# Designing a nanobody against a flagellar FlbD family protein

An arginine sits where a strand of this bacterial flagellar FlbD family protein gives way to a loop, offering a binder both a positive charge and a long side chain to lie against. All structures and binding effects described here come from computation, not from experiment.

Target: MIELHRLNGQAFFLNHRQIEVVEANPDTVITLHNDRRYIVLEKPNEISQKIIDFESKIFRDLLRRSAEEKTEG

Starting nanobody: QVQLVESGGGVVQPGRSLRLSCAASGFTFSSYYDGWYRQAPGKQRELVAYIDSDGSPLRYADSVKGRFTISRDNSKNTMYLQMNSLKPEDTAVYYCARVEMGDGDKYYWGQGTQVTVSS

The two are predicted to dock like this:
């Protein structure tokens, strides 16, 4: 999940794996696979970066856990 | 039946002022914010300003900062846009909008009011 903000600054978490389309015309509108939409402060590139950062952290944690299991065996 | 009705548009000379009003009716939900957008012929719609439901201004477009003021009177369920020092580039149809926040967000739009600034 990534943290996003409504136009009034209200924070919420979104399951980014449900995102189908991100557009800005002019407000950033996120369209999910189920056709729900959210209007957010973040620009499309900021959303992309938050997703990259989230997925990178998960990948690094998996590598660390795999290394720890090998040293116990 | 929900409704947003704009008023106050017109033709004015550069440097003059106008005040737009947006009256809301029929809304029953409590989680929303309101805004003004504008669209000039042949151009994309752009944000002008938006305001929280409690009356706190949230954002102004850079092109209108210091000249336009958004406000609301919750006893009348009405939002205002005070437009000072008007320029020809402010010429557009101005729309008020309400964004309902929930499990999915939704725009509600008014019909628009024309503002023309000509010398």
């Amino acid at each position: 999940m990534i943290e996003l903000h409504r136009l009034n600054g209200q924070a919420f978490f979104l399951n980014h794996r449900q995102i189908e389309v991100v557009e800005a015309n002019p407000d950033t509108v996120i369209t999910l696979h189920n056709d729900r939409r959210y209007i957010v402060l973040e620009k499309p590139n900021e959303i992309s970066q938050k997703i990259i950062d989230f997925e990178s952290k998960i990948f690094r944690d998996l590598l660390r856990r795999s290394a720890e299991e090998k040293t116990e065996g | 039946q929900v409704q947003l009705v704009e008023s106050g548009g017109g033709v004015v000379q550069p440097g003059r002022s106008l005040r737009l009003s947006c009256a809301a009716s029929g809304f029953t939900f409590s989680s929303y914010y309101d805004g003004w957008y504008r669209q000039a012929p042949g151009k994309q719609r752009e944000l002008v300003a938006y305001i929280d439901s409690d009356g706190s201004p949230l954002r102004y477009a850079d092109s209108v900062k210091g000249r336009f003021t958004i406000s609301r009177d919750n006893s009348k369920n009405t939002m205002y846009l005070q437009m000072n020092s008007l320029k020809p580039e402010d010429t557009a149809v101005y729309y008020c909008a309400r964004v309902e926040m929930g499990d999915g967000d939704k725009y509600y739009w008014g019909q628009g009011t024309q503002v023309t600034v000509s010398s």

Numbering is sequential along each chain, with no antibody scheme. The target site comprises that arginine, Arg6, with Leu7, Asn8 and Gln10; a stretch from Asn25 to Val29; and the Arg36 to Ile39 strand, with Leu41 beyond. All mutations are in the nanobody, and each variant is compared with the parent sequence, the best design so far.

1. What does p.Tyr33Val + p.Asp103Gln do? Computed binding goes up sharply, and this becomes the parent sequence. In CDR1, Val33 keeps tyrosine's contacts with target Leu7 and Asn8. In CDR3, Gln103 trades a salt bridge to target Arg36 and a hydrogen bond to Tyr38 for a backbone hydrogen bond to Arg36. Binder Val99 now reaches Leu7, so the smaller residue 33 may allow a closer fit, though neither mutation is tested alone.

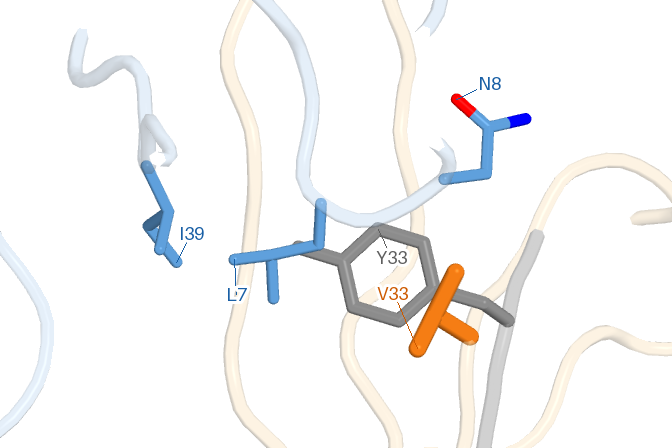
Close-up of p.Tyr33Val, with the old side chain gray, the new one orange, and target Leu7, Asn8 and Ile39 blue. Each close-up shows one of several predicted models, with close polar atoms joined by dashes; only those that persist from model to model count as bonds in the text.

2. How does p.Tyr50Asn + p.Met101Phe fare? It is predicted to bind better, and both mutations are carried forward. In CDR2, Asn50 gives up tyrosine's contacts with target Asp27 and only grazes Leu7. Phe101 keeps methionine's contacts with target Arg6 and Asn8 and adds Leu7, so its ring may cover this loop more fully.

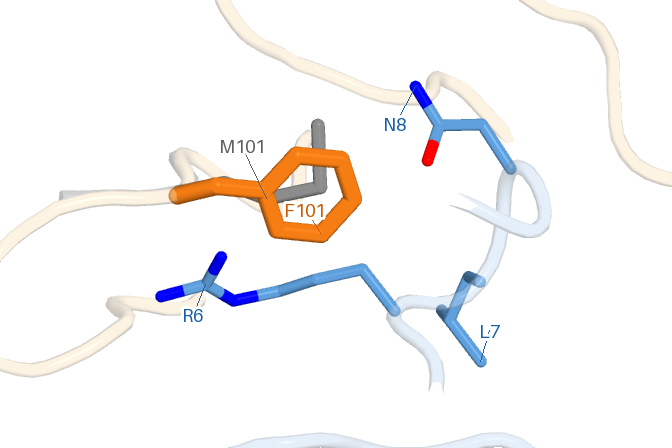
The p.Met101Phe mutation beside target Arg6, Leu7 and Asn8.

3. What about p.Val33Glu + p.Asn50Leu? Computed binding goes down steeply, and the parent sequence stays. Glu33 adds a hydrogen bond to the backbone of target Asn8 and Leu50 rests against Leu7, while binder Phe101 loses Asn8. Partly burying a charge beside a leucine may cost more than the new contacts return.

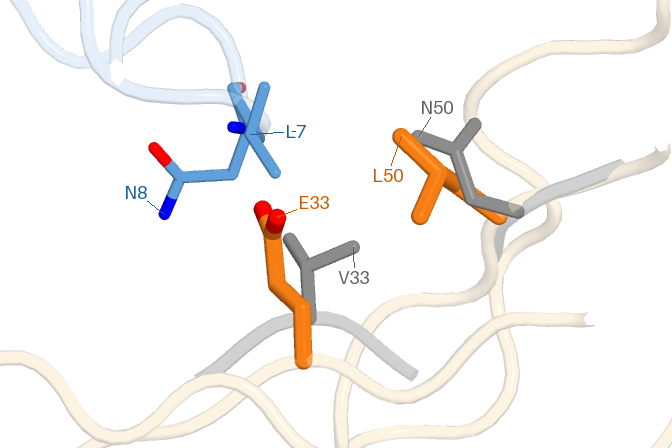
The p.Val33Glu + p.Asn50Leu pair with target Leu7 and Asn8.

4. What follows from p.Gly102Ile + p.Lys106Phe? The variant is predicted to bind much worse. Ile102 loses glycine's backbone hydrogen bond to target Arg6, while residue 106 only brushes target Ile39 either way. CDR3 may need a bend that glycine makes easily and branched isoleucine resists.

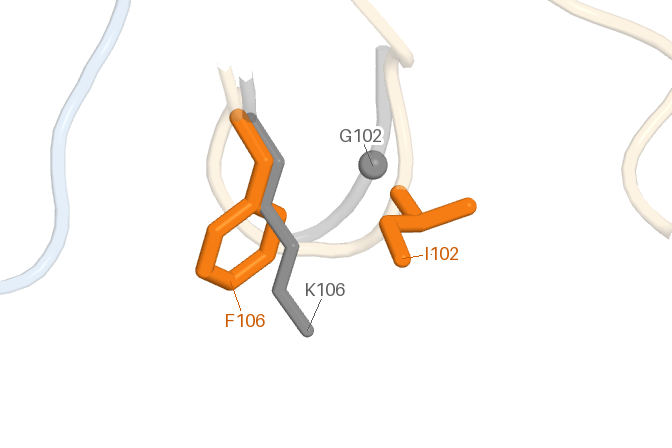
The p.Gly102Ile + p.Lys106Phe pair, with no target residue near enough to draw.

5. Where does p.Val33Pro + p.Arg59Met lead? Computed binding falls a long way. Pro33 keeps target Asn8 but loses Leu7, and Met59 loses arginine's faint contacts with target Leu7 and Leu41. Proline may distort CDR1 and spoil its hydrophobic fit.

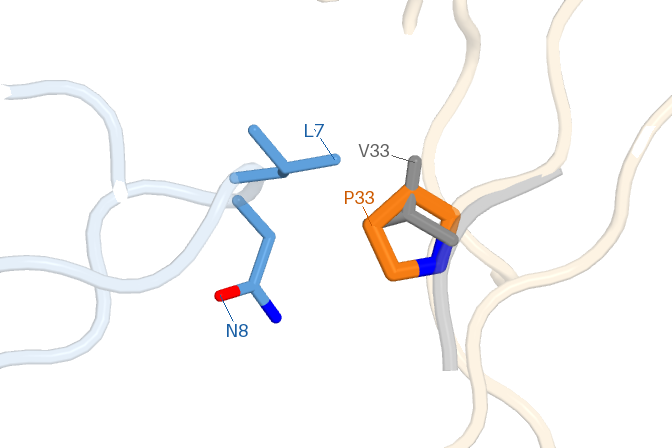
The p.Val33Pro mutation beside target Leu7 and Asn8.

6. And p.Val33Thr + p.Val99Trp? Predicted binding is much worse. Thr33, valine's polar look-alike, loses target Asn8, while Trp99 meets the same Leu7 and Ile39 as before. Binder Phe101 also loses Asn8, and Gly102 its bond to Arg6, suggesting that the bulky tryptophan displaces CDR3.

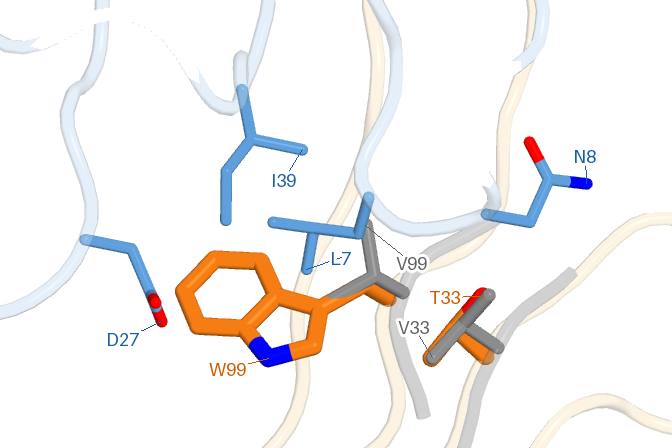
The p.Val33Thr + p.Val99Trp pair among target Leu7, Asn8, Asp27 and Ile39.

7. What comes of p.Gln103Asp + p.Tyr107Arg? Computed binding is about unchanged, so the parent sequence stays. Asp103 regains its links to target Arg36 and Tyr38. Arg107 replaces tyrosine's hydrogen bond to target Asp27 with a salt bridge and still lies against Ile39. Surface ion pairs may only just repay the cost of shedding water.

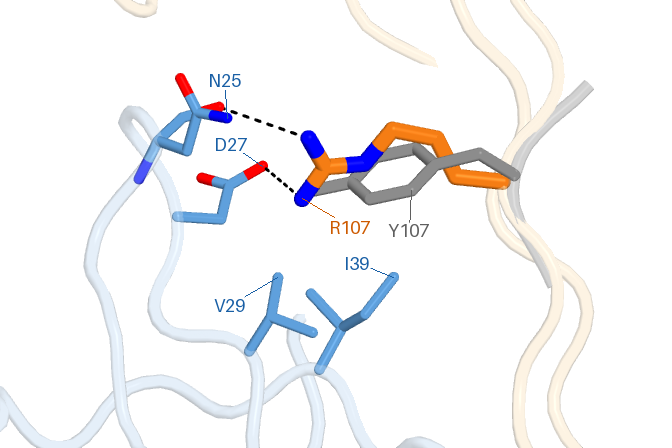
The p.Tyr107Arg mutation near target Asn25, Asp27, Val29 and Ile39.

8. How does p.Phe101Met + p.Tyr107Arg compare? It is predicted to bind about equally well and is not kept. Met101 loses target Leu7, while Arg107 pairs with target Asp27 and hydrogen-bonds to the Asn25 backbone. A loss and a gain may cancel, or both may be small.

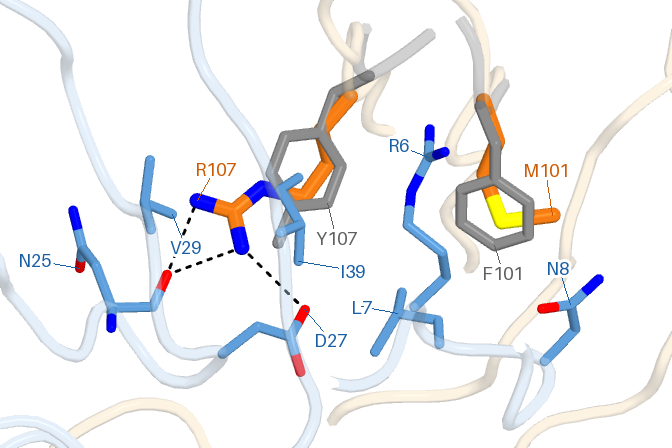
The p.Phe101Met + p.Tyr107Arg pair with target Arg6, Leu7, Asn8, Asn25, Asp27 and Ile39.

9. What happens with p.Ser31Thr + p.Tyr107Phe? Computed binding holds roughly level, and neither mutation is kept. Residue 31 shifts a marginal contact from target Gln10 to Asn8. Phe107 loses target Asp27 but keeps Ile39, which suggests that tyrosine's hydroxyl is dispensable.

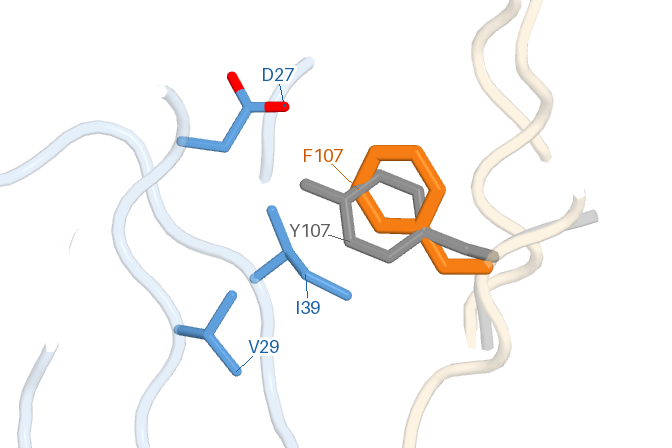
The p.Tyr107Phe mutation near target Asp27, Val29 and Ile39.

10. What should we expect of p.Gly104Arg + p.Asp105Pro? Computed binding goes down sharply, with no reliable bound arrangement. In the parent sequence, Asp105 forms a salt bridge with target Arg6, lies against Tyr38 and Ile39, and hydrogen-bonds to the backbones of Arg37 and Ile39. Proline has neither the charge nor a backbone NH, and Arg104 may be repelled by the target's arginines.

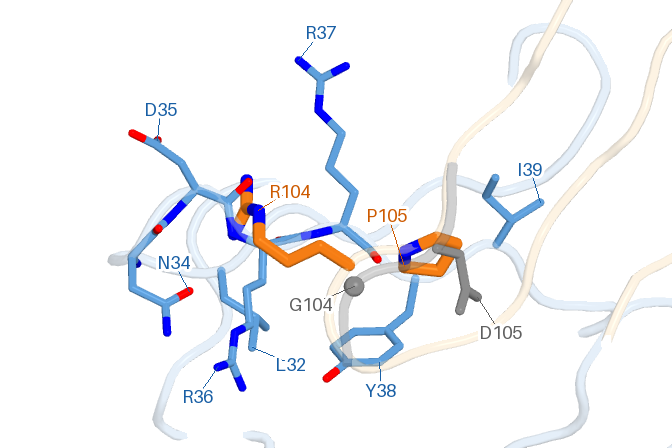
The p.Gly104Arg + p.Asp105Pro pair laid onto the parent's pose, by target Arg36, Arg37, Tyr38 and Ile39.

11. How about p.Gly104Phe + p.Asp105Trp? This variant is predicted to bind far worse, and its placement is too uncertain to read contacts from. Two large rings may crowd the target strand, and neither supplies aspartate's charge for target Arg6.

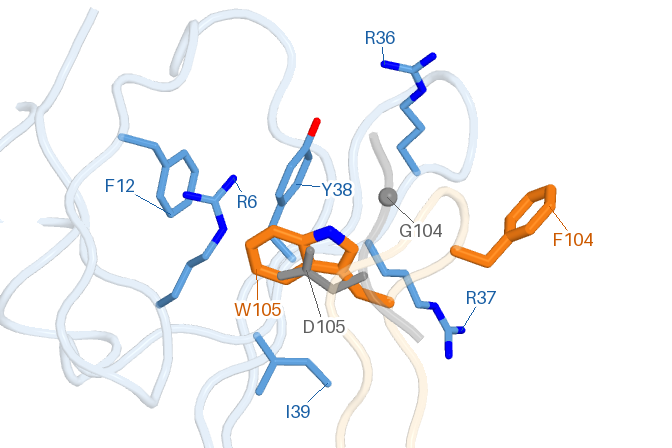
The p.Gly104Phe + p.Asp105Trp pair with target Arg6 and Arg36 to Ile39.

12. What does p.Asp105Trp + p.Tyr107Phe bring? Computed binding drops heavily, again without a trustworthy model of the complex. Since Phe107 is tolerated in variant 9, replacing Asp105 is the likelier cause.

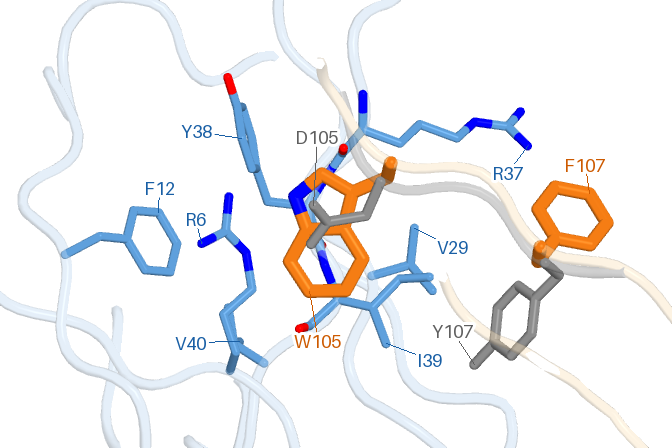
The p.Asp105Trp + p.Tyr107Phe pair laid onto the parent's pose, by target Arg6, Val29 and Arg37 to Val40.

13. Which way does p.Gly104Phe + p.Tyr107Val go? Predicted binding is far worse. Phe104 settles against target Arg36, but Val107 keeps only Ile39, losing Asp27. Binder Gly102 loses its bond to target Arg6, and Asp105 its packing there, so either mutation may shift CDR3.

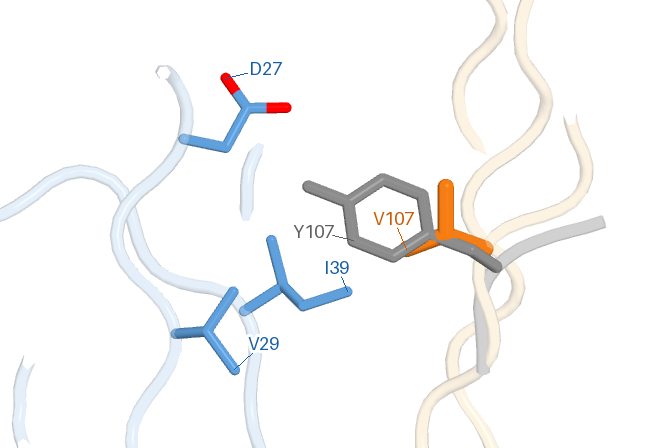
The p.Tyr107Val mutation near target Asp27, Val29 and Ile39.

14. What is the effect of p.Asn50Thr + p.Asp105Tyr? Computed binding goes down greatly. Thr50 loses only a glancing contact with target Leu7. Tyr105 lies against target Val29, Arg37 and Ile39, but aspartate's salt bridge and hydrogen bonds are gone. Packing seems a poor substitute for that polar network.

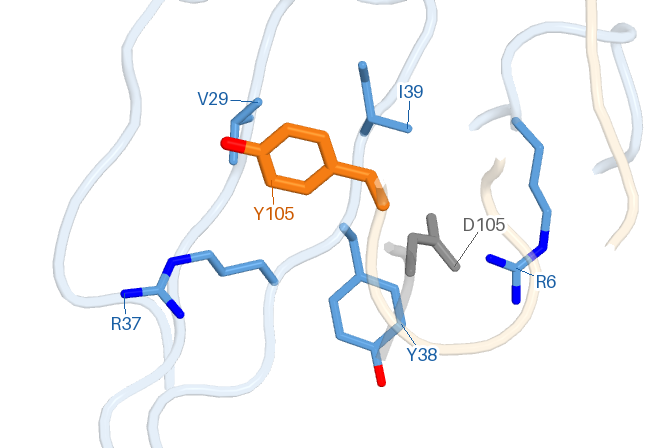
The p.Asp105Tyr mutation among target Arg6, Val29, Arg37, Tyr38 and Ile39.

15. What of p.Phe101Asp + p.Asp105Leu? It is predicted to bind much worse and cannot be placed with confidence. Asp101 removes the ring that covers target Leu7, and leucine cannot pair with target Arg6, so both may contribute.

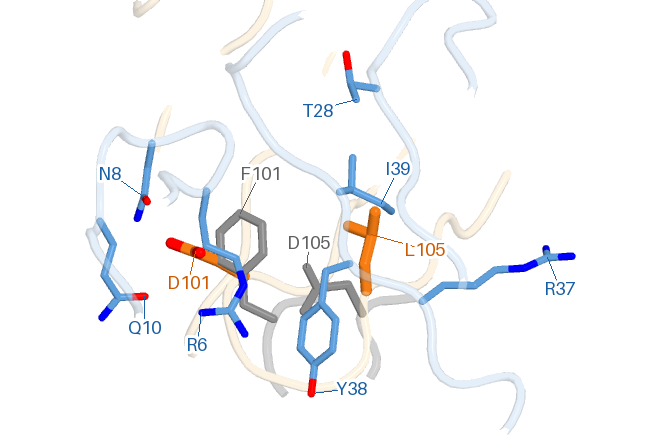
The p.Phe101Asp + p.Asp105Leu pair laid onto the parent's pose, by target Arg6, Asn8 and Arg37 to Ile39.

16. How does p.Arg59Gly + p.Asp105Tyr turn out? Computed binding falls steeply, leaving the bound geometry uncertain. Binder Arg59 only skims target Leu7 and Leu41 in the parent sequence, so suspicion rests mainly on losing Asp105.

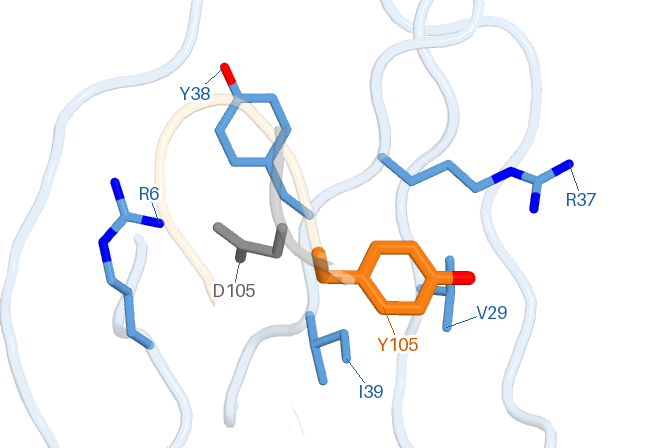
The p.Asp105Tyr mutation beside target Arg6, Val29 and Arg37 to Ile39.

17. What results from p.Ser31Arg + p.Phe101Pro? The variant is predicted to bind worse. Arg31, like serine, hardly reaches target Gln10. Pro101 keeps target Arg6 but loses Leu7 and Asn8, and uncovering that loop probably explains the decline.

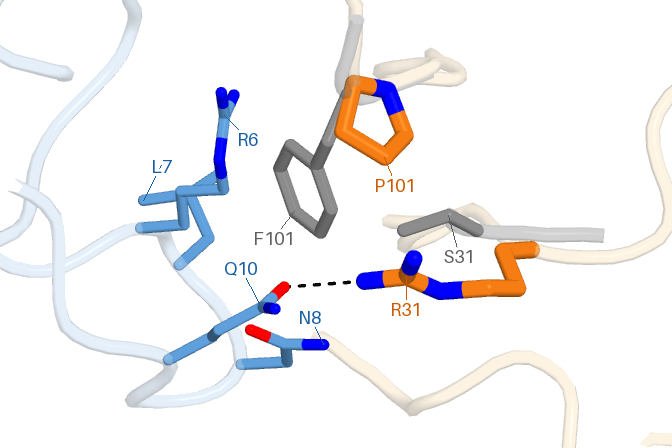
The p.Ser31Arg + p.Phe101Pro pair with target Arg6, Leu7, Asn8 and Gln10.

The best design is variant 2, carrying p.Tyr33Val + p.Tyr50Asn + p.Met101Phe + p.Asp103Gln. It is predicted to bind far better than the starting nanobody, with moderate confidence in the modelled interface.

Final nanobody: QVQLVESGGGVVQPGRSLRLSCAASGFTFSSYVDGWYRQAPGKQRELVANIDSDGSPLRYADSVKGRFTISRDNSKNTMYLQMNSLKPEDTAVYYCARVEFGQGDKYYWGQGTQVTVSS

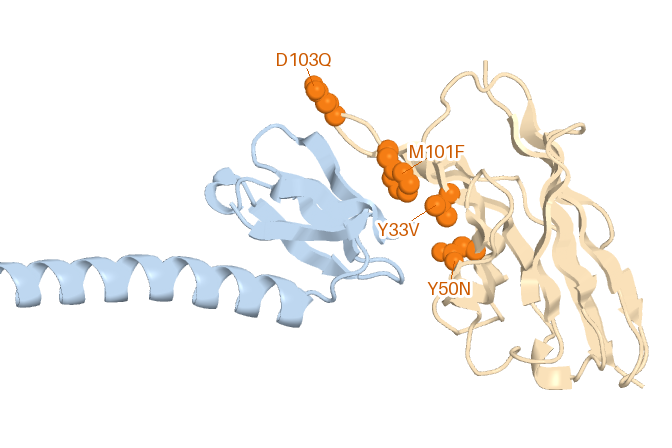
The final complex, with the target pale blue, the nanobody pale orange and the changed side chains as orange spheres.

So what does this target want? Mutations come in pairs here, so single-position preferences are inferences. Above all, the predictions favor binder Asp105, which pairs with target Arg6 and bonds to the Arg37 to Ile39 strand. Around target Leu7 they favor compact, nonpolar valines at binder positions 33 and 99, and phenylalanine or perhaps methionine at 101. Position 107 accepts tyrosine, phenylalanine or arginine over target Ile39, and 103 accepts glutamine or aspartate. Binder Tyr37, against target Pro26 and Asp27, and Leu58, against Asn8, also support the interface but remain untested.

The predictions argue against replacing Asp105, adding bulk at Val99, Gly102 or Gly104, putting a polar side chain at 33, or placing proline at 33 or 101. Extra salt bridges bring no clear computed gain in these variants.